# A minibinder against cytochrome c

The target was cytochrome c from Chitinophagia: MQKAPFKLLSLFLTAFLFCSIQSNAQNMQKGKKIYETRCLACHQADGGGVPNMNAPLDGASNVVGNDIARLVRVIRNGYNERVALDGFYYSNAMTASPDLKDNELADLLTYIRNSWSNKASAINVAQVQAAKKKK

The starting binder was: LKIEGKTDEEILQDLQQLMEDLKEMIQQLEEEGNNEDQLLSYMSIYAAAEMLLDAGFSPRETAEAVNEVMEREEREAKKRGQTLPLP

Co-folded model of the target and the binder:
Amino acid sequence: MQKAPFKLLSLFLTAFLFCSIQSNAQNMQKGKKIYETRCLACHQADGGGVPNMNAPLDGASNVVGNDIARLVRVIRNGYNERVALDGFYYSNAMTASPDLKDNELADLLTYIRNSWSNKASAINVAQVQAAKKKK
Amino acid sequence: LKIEGKTDEEILQDLQQLMEDLKEMIQQLEEEGNNEDQLLSYMSIYAAAEMLLDAGFSPRETAEAVNEVMEREEREAKKRGQTLPLP
């Protein structure tokens, strides 16, 4: 007797595991690719920034914190002010990336919030969309 | 990069040589297609040197910052059980 539910279940389990693993790894991998092309030159491969110019992302309180709307605004609109971060000043303006789609920005934020020493919540598209409404 | 006892001109020459060496190392790693972590480390160091000089930082200020970046990248390589050969 053919166990059609078993074969179908195995396919669903394989596809479900593959989709789940691929989705999580792909979100981090997609975010990493965006980081490498858009952010790495300034924030560096190790997320440590460039002394006196570009703030670190590794261990940064404003990266791993809960103000997602601020993160979205900074990446999309840029930032022109000299800022103190964790007791240090960084003077380089951060260029805007208004062309990043909502899913790309969610993937990017998930990557930087979970890379290096950072351990924070993943960011989904709904959170990015909500942040745009808050201005 | 050695900074003590050097003029800004000497430090600038050292920075330019570092950037040339890094460019060659990046090209070799891109052709080989392995050790992505090492490739990204070299690209980070190169970018830091280039951006600092383009922003008008002095050669001395640039070298100090680049030395810090290189030390960070070496530490990250050690965490991965690797070395990061620097020129």
């Amino acid at each position: 007797m053919q166990k059609a539910p078993f074969k179908l279940l195995s396919l669903f389990l394989t596809a479900f595991l593959f989709c789940s693993i691929q989705s999580n790894a792909q979100n981090m991998q997609k975010g990493k690719k965006i980081y490498e092309t858009r952010c790495l030159a300034c924030h560096q491969a190790d997320g440590g920034g460039v002394p006196n110019m570009n703030a670190p992302l590794d261990g940064a309180s404003n990266v791993v914190g809960n103000d997602i709307a601020r993160l979205v605004r900074v990446i999309r609109n840029g930032y022109n002010e000299r800022v103190a971060l964790d007791g240090f000043y960084y003077s380089n303006a951060m260029t805007a990336s208004p062309d990043l789609k909502d899913n790309e920005l969610a993937d990017l934020l998930t990557y930087i919030r979970n890379s290096w020493s950072n351990k924070a919540s993943a960011i989904n598209v709904a959170q990015v969309q909500a942040a745009k409404k808050k201005k | 990069l050695k900074i003590e006892g050097k003029t800004d001109e000497e430090i600038l020459q050292d920075l330019q040589q570092l950037m040339e060496d890094l460019k060659e190392m990046i090209q070799q790693l891109e052709e080989e297609g392995n050790n992505e972590d090492q490739l990204l480390s070299y690209m980070s160091i190169y970018a830091a040197a280039e951006m600092l000089l383009d922003a008008g930082f002095s050669p001395r200020e640039t070298a100090e910052a680049v030395n810090e970046v290189m030390e960070r990248e070496e530490r990250e390589a050690k965490k991965r059980g690797q070395t990061l050969p620097l020129p």

Every structure and binding outcome here was computed, and none was measured.

## The contacts along target residues 44 to 53

The first step mutated the starting binder with S44Y/A55W/F57S/R72T, and the predicted effect on binding was strongly negative. Binder S44 had hydrogen-bonded to target Q44 and A45, while binder R72 had formed a salt bridge with target D46 and hydrogen bonds to the backbone of target G48 and G49. Binder A55 and F57 had both rested against target M53. The variant could not be placed reliably, so there were no new contacts to read and no single mutation to blame. The starting design remained the template, the best so far and the basis for the next step.

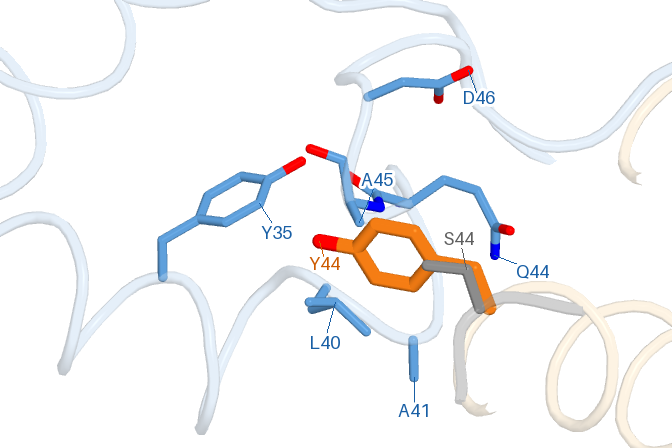
S44Y laid onto the template's pose, with the old side chain in gray, the new one in orange and target residues, including Q44, A45 and D46, in blue. In every panel, a dashed line is a polar contact in that particular model; some don't hold up in repeat predictions, and the text doesn't count them.

E36I/A47E/A55S/R72E amounted to a large downgrade in modelled binding. Again no dependable pose emerged. Binder E36 had sat near the like charge of target E36, binder A47 against target A41, and binder A55 against target M53. R72E turned the partner of target D46 into another acid, and A47E put a charge at a small nonpolar contact. Either could plausibly have outweighed any relief of repulsion at position 36.

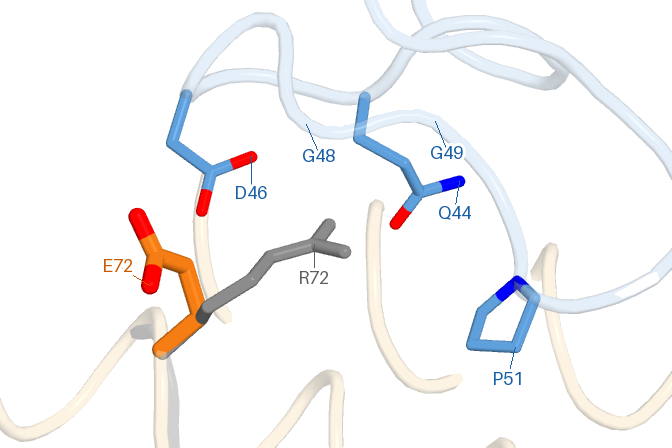
R72E laid onto the template's pose, beside target Q44, D46, G48 and G49.

The F57Y/V69I/E73Q/E76L form was predicted to grip the target more tightly. Binder F57 had leaned on target N52 and M53, whereas tyrosine, with its added hydroxyl, hydrogen-bonded to target S91. Binder I69 settled against target Q44, V50 and P51, where valine had only grazed the surface. Binder E73 and E76 had both lain against the acidic target D46; their neutral replacements kept that contact, presumably without the repulsion, and Q73 added a hydrogen bond to target Q44. The credit could not be divided, and all four mutations entered the template.

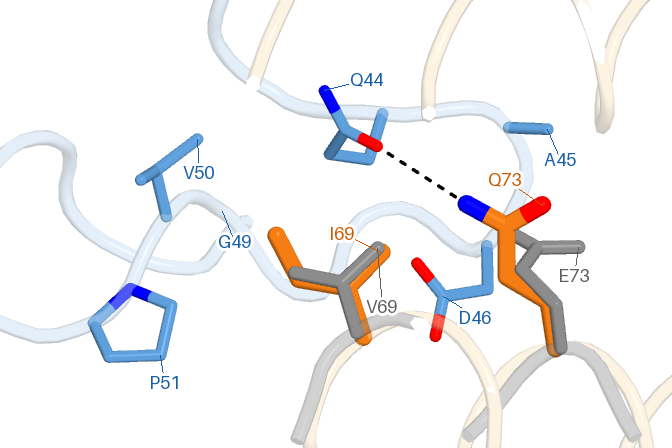
V69I and E73Q with target Q44, D46, V50 and P51.

The computed effect of L40S/E68D/I69R/L76I on binding was sharply negative. In the template, binder L40 had touched target E36 and L40, binder E68 had met target P51, and binder L76 had met target D46. A long, charged arginine seemed a poor match for the site of binder I69, against nonpolar target V50 and P51, but without a trustworthy pose that remained a guess.

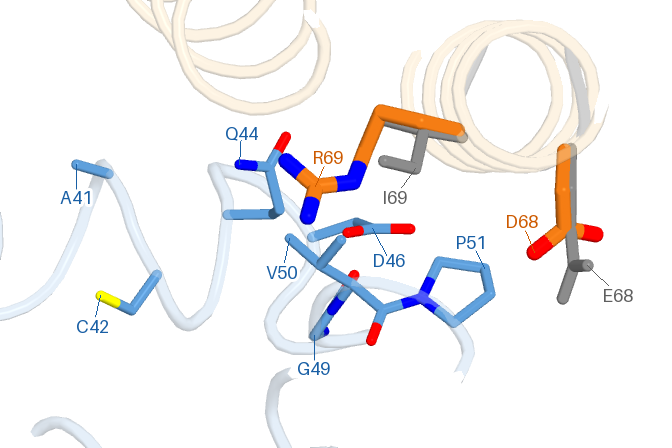
I69R and E68D laid onto the template's pose, near target Q44, V50 and P51.

## Around target M53 and N92

M19Q/L52A came out as an upgrade to predicted binding. Binder position 19, on helix 1, made no lasting target contact before or after. On helix 2, binder L52 had touched target V50 and M53, and alanine kept only M53. Its neighbours gained, however: binder M51 reached target V50, and binder Y57 lay against target N92 and hydrogen-bonded to its backbone. A smaller side chain may have let this region settle closer, although a salt bridge from binder D37 to target K32 and contacts with target L40 were lost. Both mutations were carried forward.

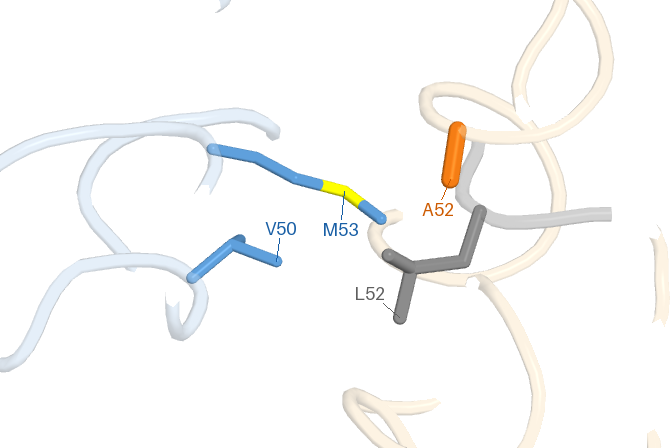
L52A with target V50 and M53.

The A52R form was expected to hold the target less tightly. Arginine reached target V50 as well as M53 and hydrogen-bonded to the backbone of target P51, but binder Y57 lost its hold on target S91 and N92. The long side chain apparently made its own contacts at the expense of more valuable ones, and the template kept alanine.

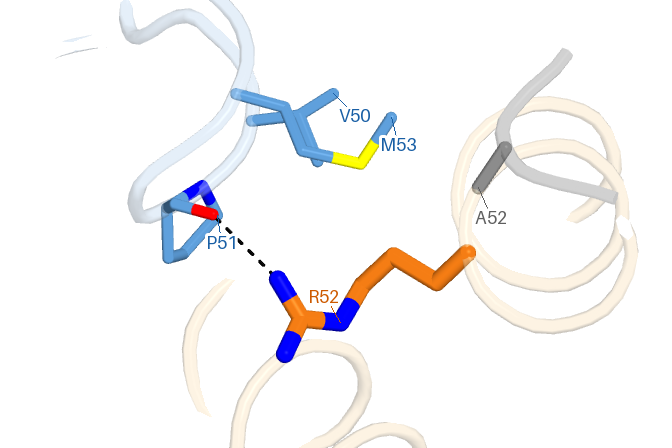
A52R with target V50, P51 and M53.

## The target loop from Q44 to G49

The effect of S44L/A65I on modelled binding was heavily negative. Binder S44 had hydrogen-bonded to target Q44 and the backbone of target A45, and binder A65 had lain against target M53. Both mutations added bulk where a small residue approached the target, and leucine also removed a hydroxyl. Crowding was a reasonable suspicion, though the variant gave no reliable pose in which to check it.

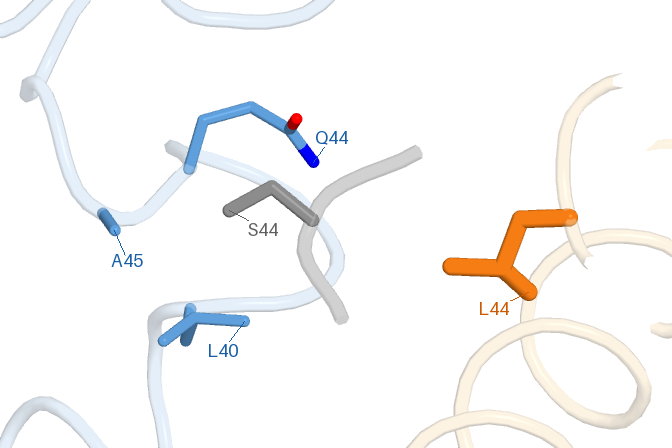
S44L laid onto the template's pose, beside target L40, Q44 and A45.

Q73F was a predicted upgrade to binding. In this template, binder Q73 had hydrogen-bonded to target D46. Phenylalanine gave that up and lay against target A45 and D46, while binder S44 and I69 gained contact with target Q44 and binder L76 lost its contact with target D46. A broad ring covering the loop was probably worth more than a hydrogen bond for which water could compete. F73 joined the template.

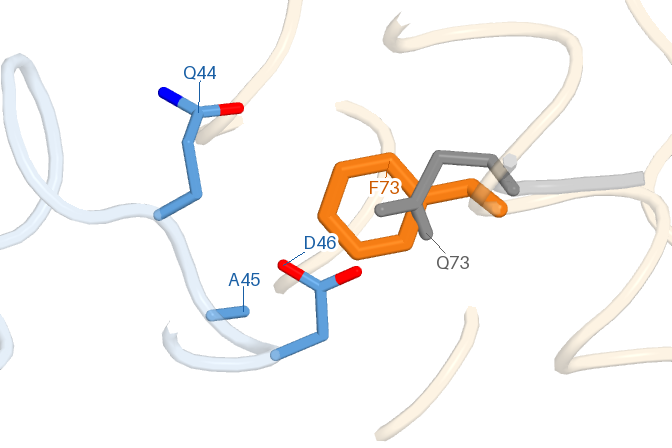
Q73F with target Q44, A45 and D46.

The S44A/I45K/E61W/R72K form was computed to grip far less tightly. Binder I45 and E61 had only skimmed target Q44 and M53, respectively, but binder S44 and R72 had both been hydrogen-bonded to the target loop. Alanine lacks serine's hydroxyl, and lysine keeps arginine's charge without the flat guanidinium group that can bond to several partners at once. Even these mild substitutions may therefore have been costly, though with four mutations and no credible pose the cause stayed open.

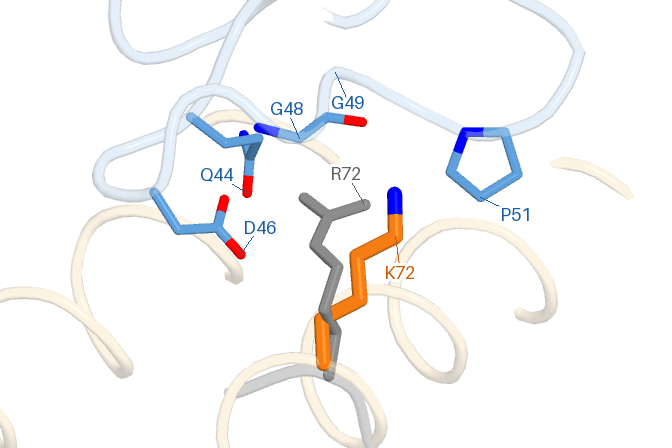
R72K laid onto the template's pose, near target D46, G48 and G49.

## Side chains facing target D46, V50 and M53

The predicted effect of A52L on binding was negative. Leucine added target V50 to alanine's contact with target M53, but binder M51 lost target V50 and binder Y57 lost target N92. Because Q19 stayed in place, this reversal pointed to L52A as the useful half of the earlier pair. Both leucine and arginine had now cost binder Y57 contacts, suggesting that position 52 served best by leaving room.

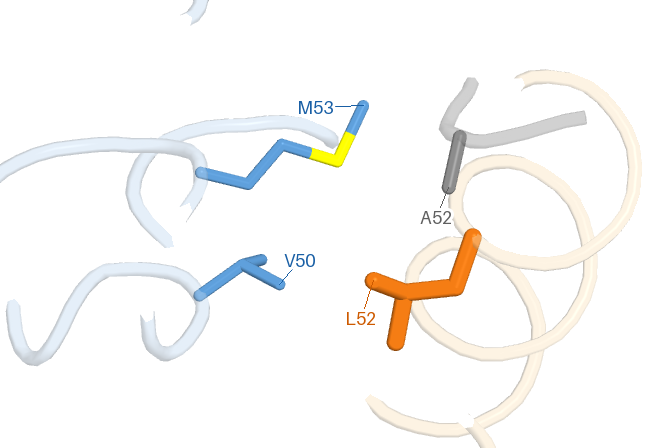
A52L with target V50 and M53.

F73R registered as a downgrade in computed binding. Arginine formed a salt bridge with target D46 but gave up the ring's contact with target A45, and binder S44 lost its hydrogen bond to the backbone of that same residue. With binder R72 already paired to target D46, another positive charge may have added too little to compensate.

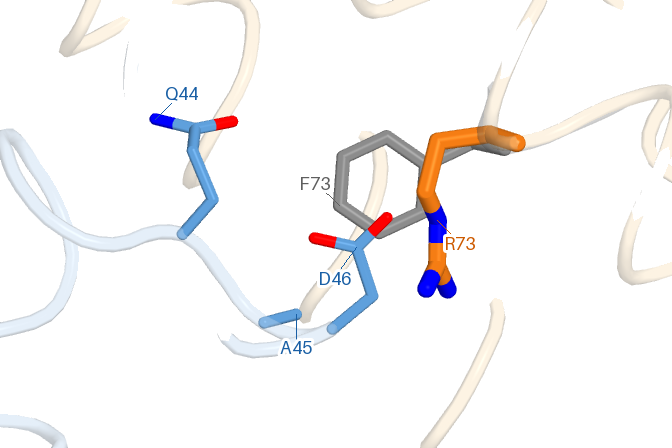
F73R with target Q44, A45 and D46.

The E36F/M51L/A65H/I69W form was predicted to have a much weaker grip. Binder E36 had formed a salt bridge with target K32, binder M51 had lain against target C42 and V50, and binder I69 had fitted against target Q44, V50 and P51, with binder A65 just brushing the loop. Histidine and tryptophan one helical turn apart could have overfilled that space, but no convincing pose was found to show it.

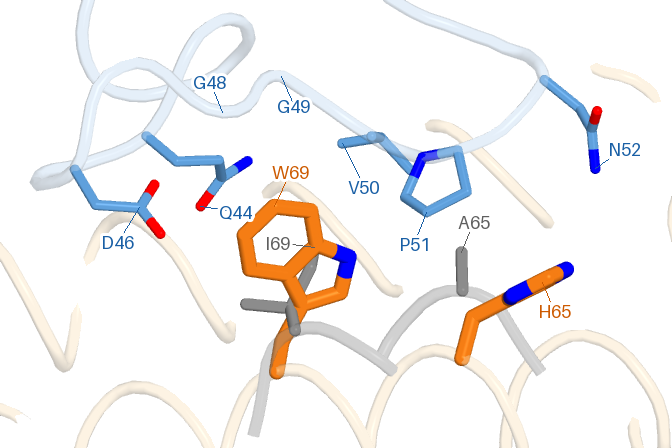
I69W and A65H laid onto the template's pose, near target Q44, V50, P51 and N52.

The effect of I69V on modelled binding was about neutral. Isoleucine had sat against target Q44, V50 and P51, whereas valine only grazed target Q44, G49 and P51. Binder A65 gained contact with target M53 and binder F73 with target Q44, perhaps making up the difference. The extra carbon seemed to matter little here, and the template kept I69.

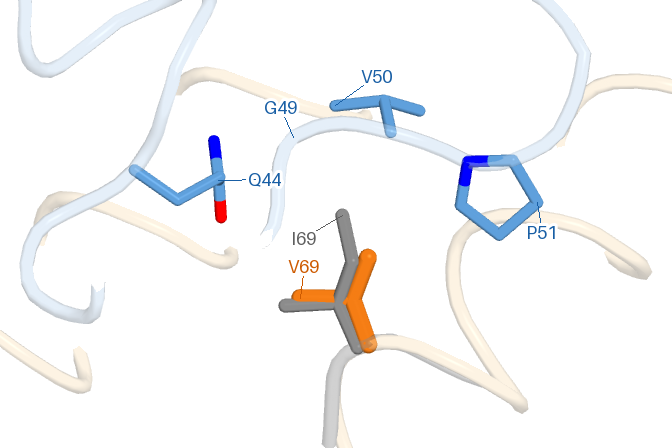
I69V with target Q44, G49, V50 and P51.

## Along binder helices 2 and 3

K78E was an essentially neutral mutation for predicted binding. Neither lysine nor glutamate at this helix 3 position made a persistent contact with the target, which probably explains why a full charge reversal was tolerated. It was not carried forward.

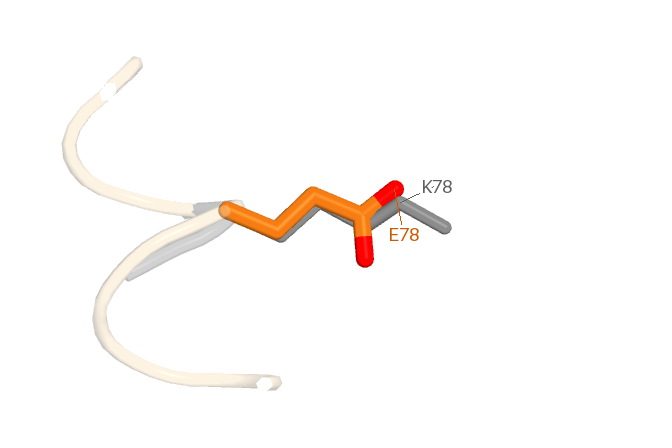
K78E, with no target residue near enough to be drawn.

The I69V/F73V form was expected to grip far less tightly. Binder V69 again made only glancing contacts, and V73 scarcely reached target D46, where the ring had covered both target A45 and D46. Since I69V alone had been neutral, the loss most likely came from F73V, although shrinking two neighbouring side chains may have compounded it.

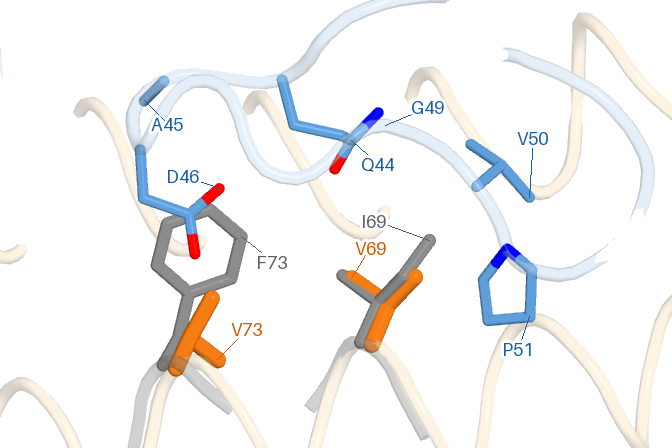
I69V and F73V with target Q44, A45, D46, V50 and P51.

The computed effect of E36K/L40I/A47I/A48S on binding was strongly negative. Binder K36 lost glutamate's salt bridge to target K32 and found no stable partner, and binder I40 left target E36 for a faint touch on target A45. Binder I47 still met target A41, and binder position 48 stayed marginal. The unmutated binder S44 also lost its hydrogen bonds to target Q44 and A45, suggesting that the mutations together had shifted how helix 2 sat.

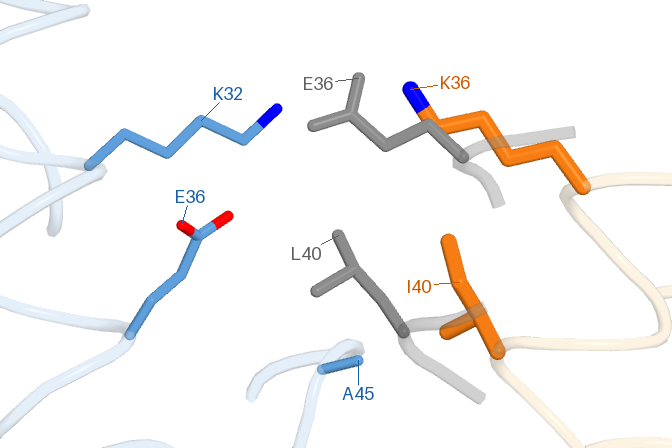
L40I and E36K with target K32, E36 and A45.

M43F/Y57W/F73R/L76H was a large downgrade in predicted binding. Binder W57 rested on target N52 and M53 without tyrosine's hydrogen bonds to target S91 and N92, and binder F43 lost methionine's light touch on target L40. Binder R73 formed a salt bridge and binder H76 a hydrogen bond with target D46, but target A45 lost both the phenyl ring and its bond to binder S44. F73R had been unfavorable alone, and losing the tyrosine plausibly deepened the loss.

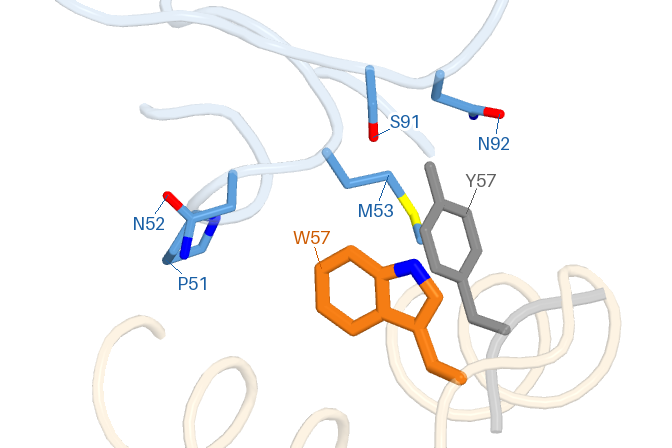
Y57W with target N52, M53, S91 and N92.

## The interface as a whole

The best design was the template reached with Q73F, carrying M19Q/L52A/F57Y/V69I/E73F/E76L relative to the start. It was predicted to bind far better than the starting binder, and its interface was modelled with confidence.

Its sequence was: LKIEGKTDEEILQDLQQLQEDLKEMIQQLEEEGNNEDQLLSYMSIYAAAEMALDAGYSPRETAEAVNEIMERFERLAKKRGQTLPLP

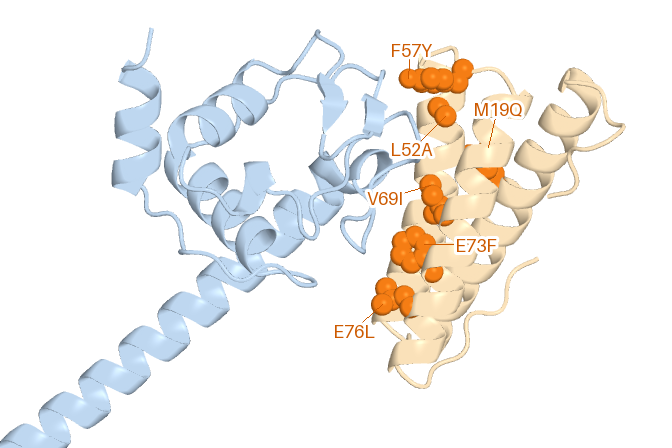
The final complex, with the target in pale blue, the binder in pale orange and the side chains that differ from the start as orange spheres.

The predictions favored a binder that fitted closely along the target loop from Q44 to M53. Single mutations gave the clearest preferences: phenylalanine at binder position 73 to cover target A45 and D46, and a small alanine at 52, which appeared to let binder Y57 reach target S91 and N92. Binder position 69 accepted either isoleucine or valine. The favored design also kept a small hydroxyl side chain at 44 for target Q44 and A45, arginine at 72 for target D46 and the nearby backbone, and nonpolar A47 and M51 against target A41, C42 and V50. Those positions, like 57, were only mutated in groups, so their requirements were less certain.

The predictions argued against long side chains at binder position 52 and against trading the ring at 73 for valine or arginine. More tentatively, they disfavored acids facing target D46 and bulky residues at binder positions 44, 65 and 69. A new salt bridge or hydrogen bond did not improve predicted binding when it came at the cost of the bonds that binder S44 and Y57 made to the target's backbone.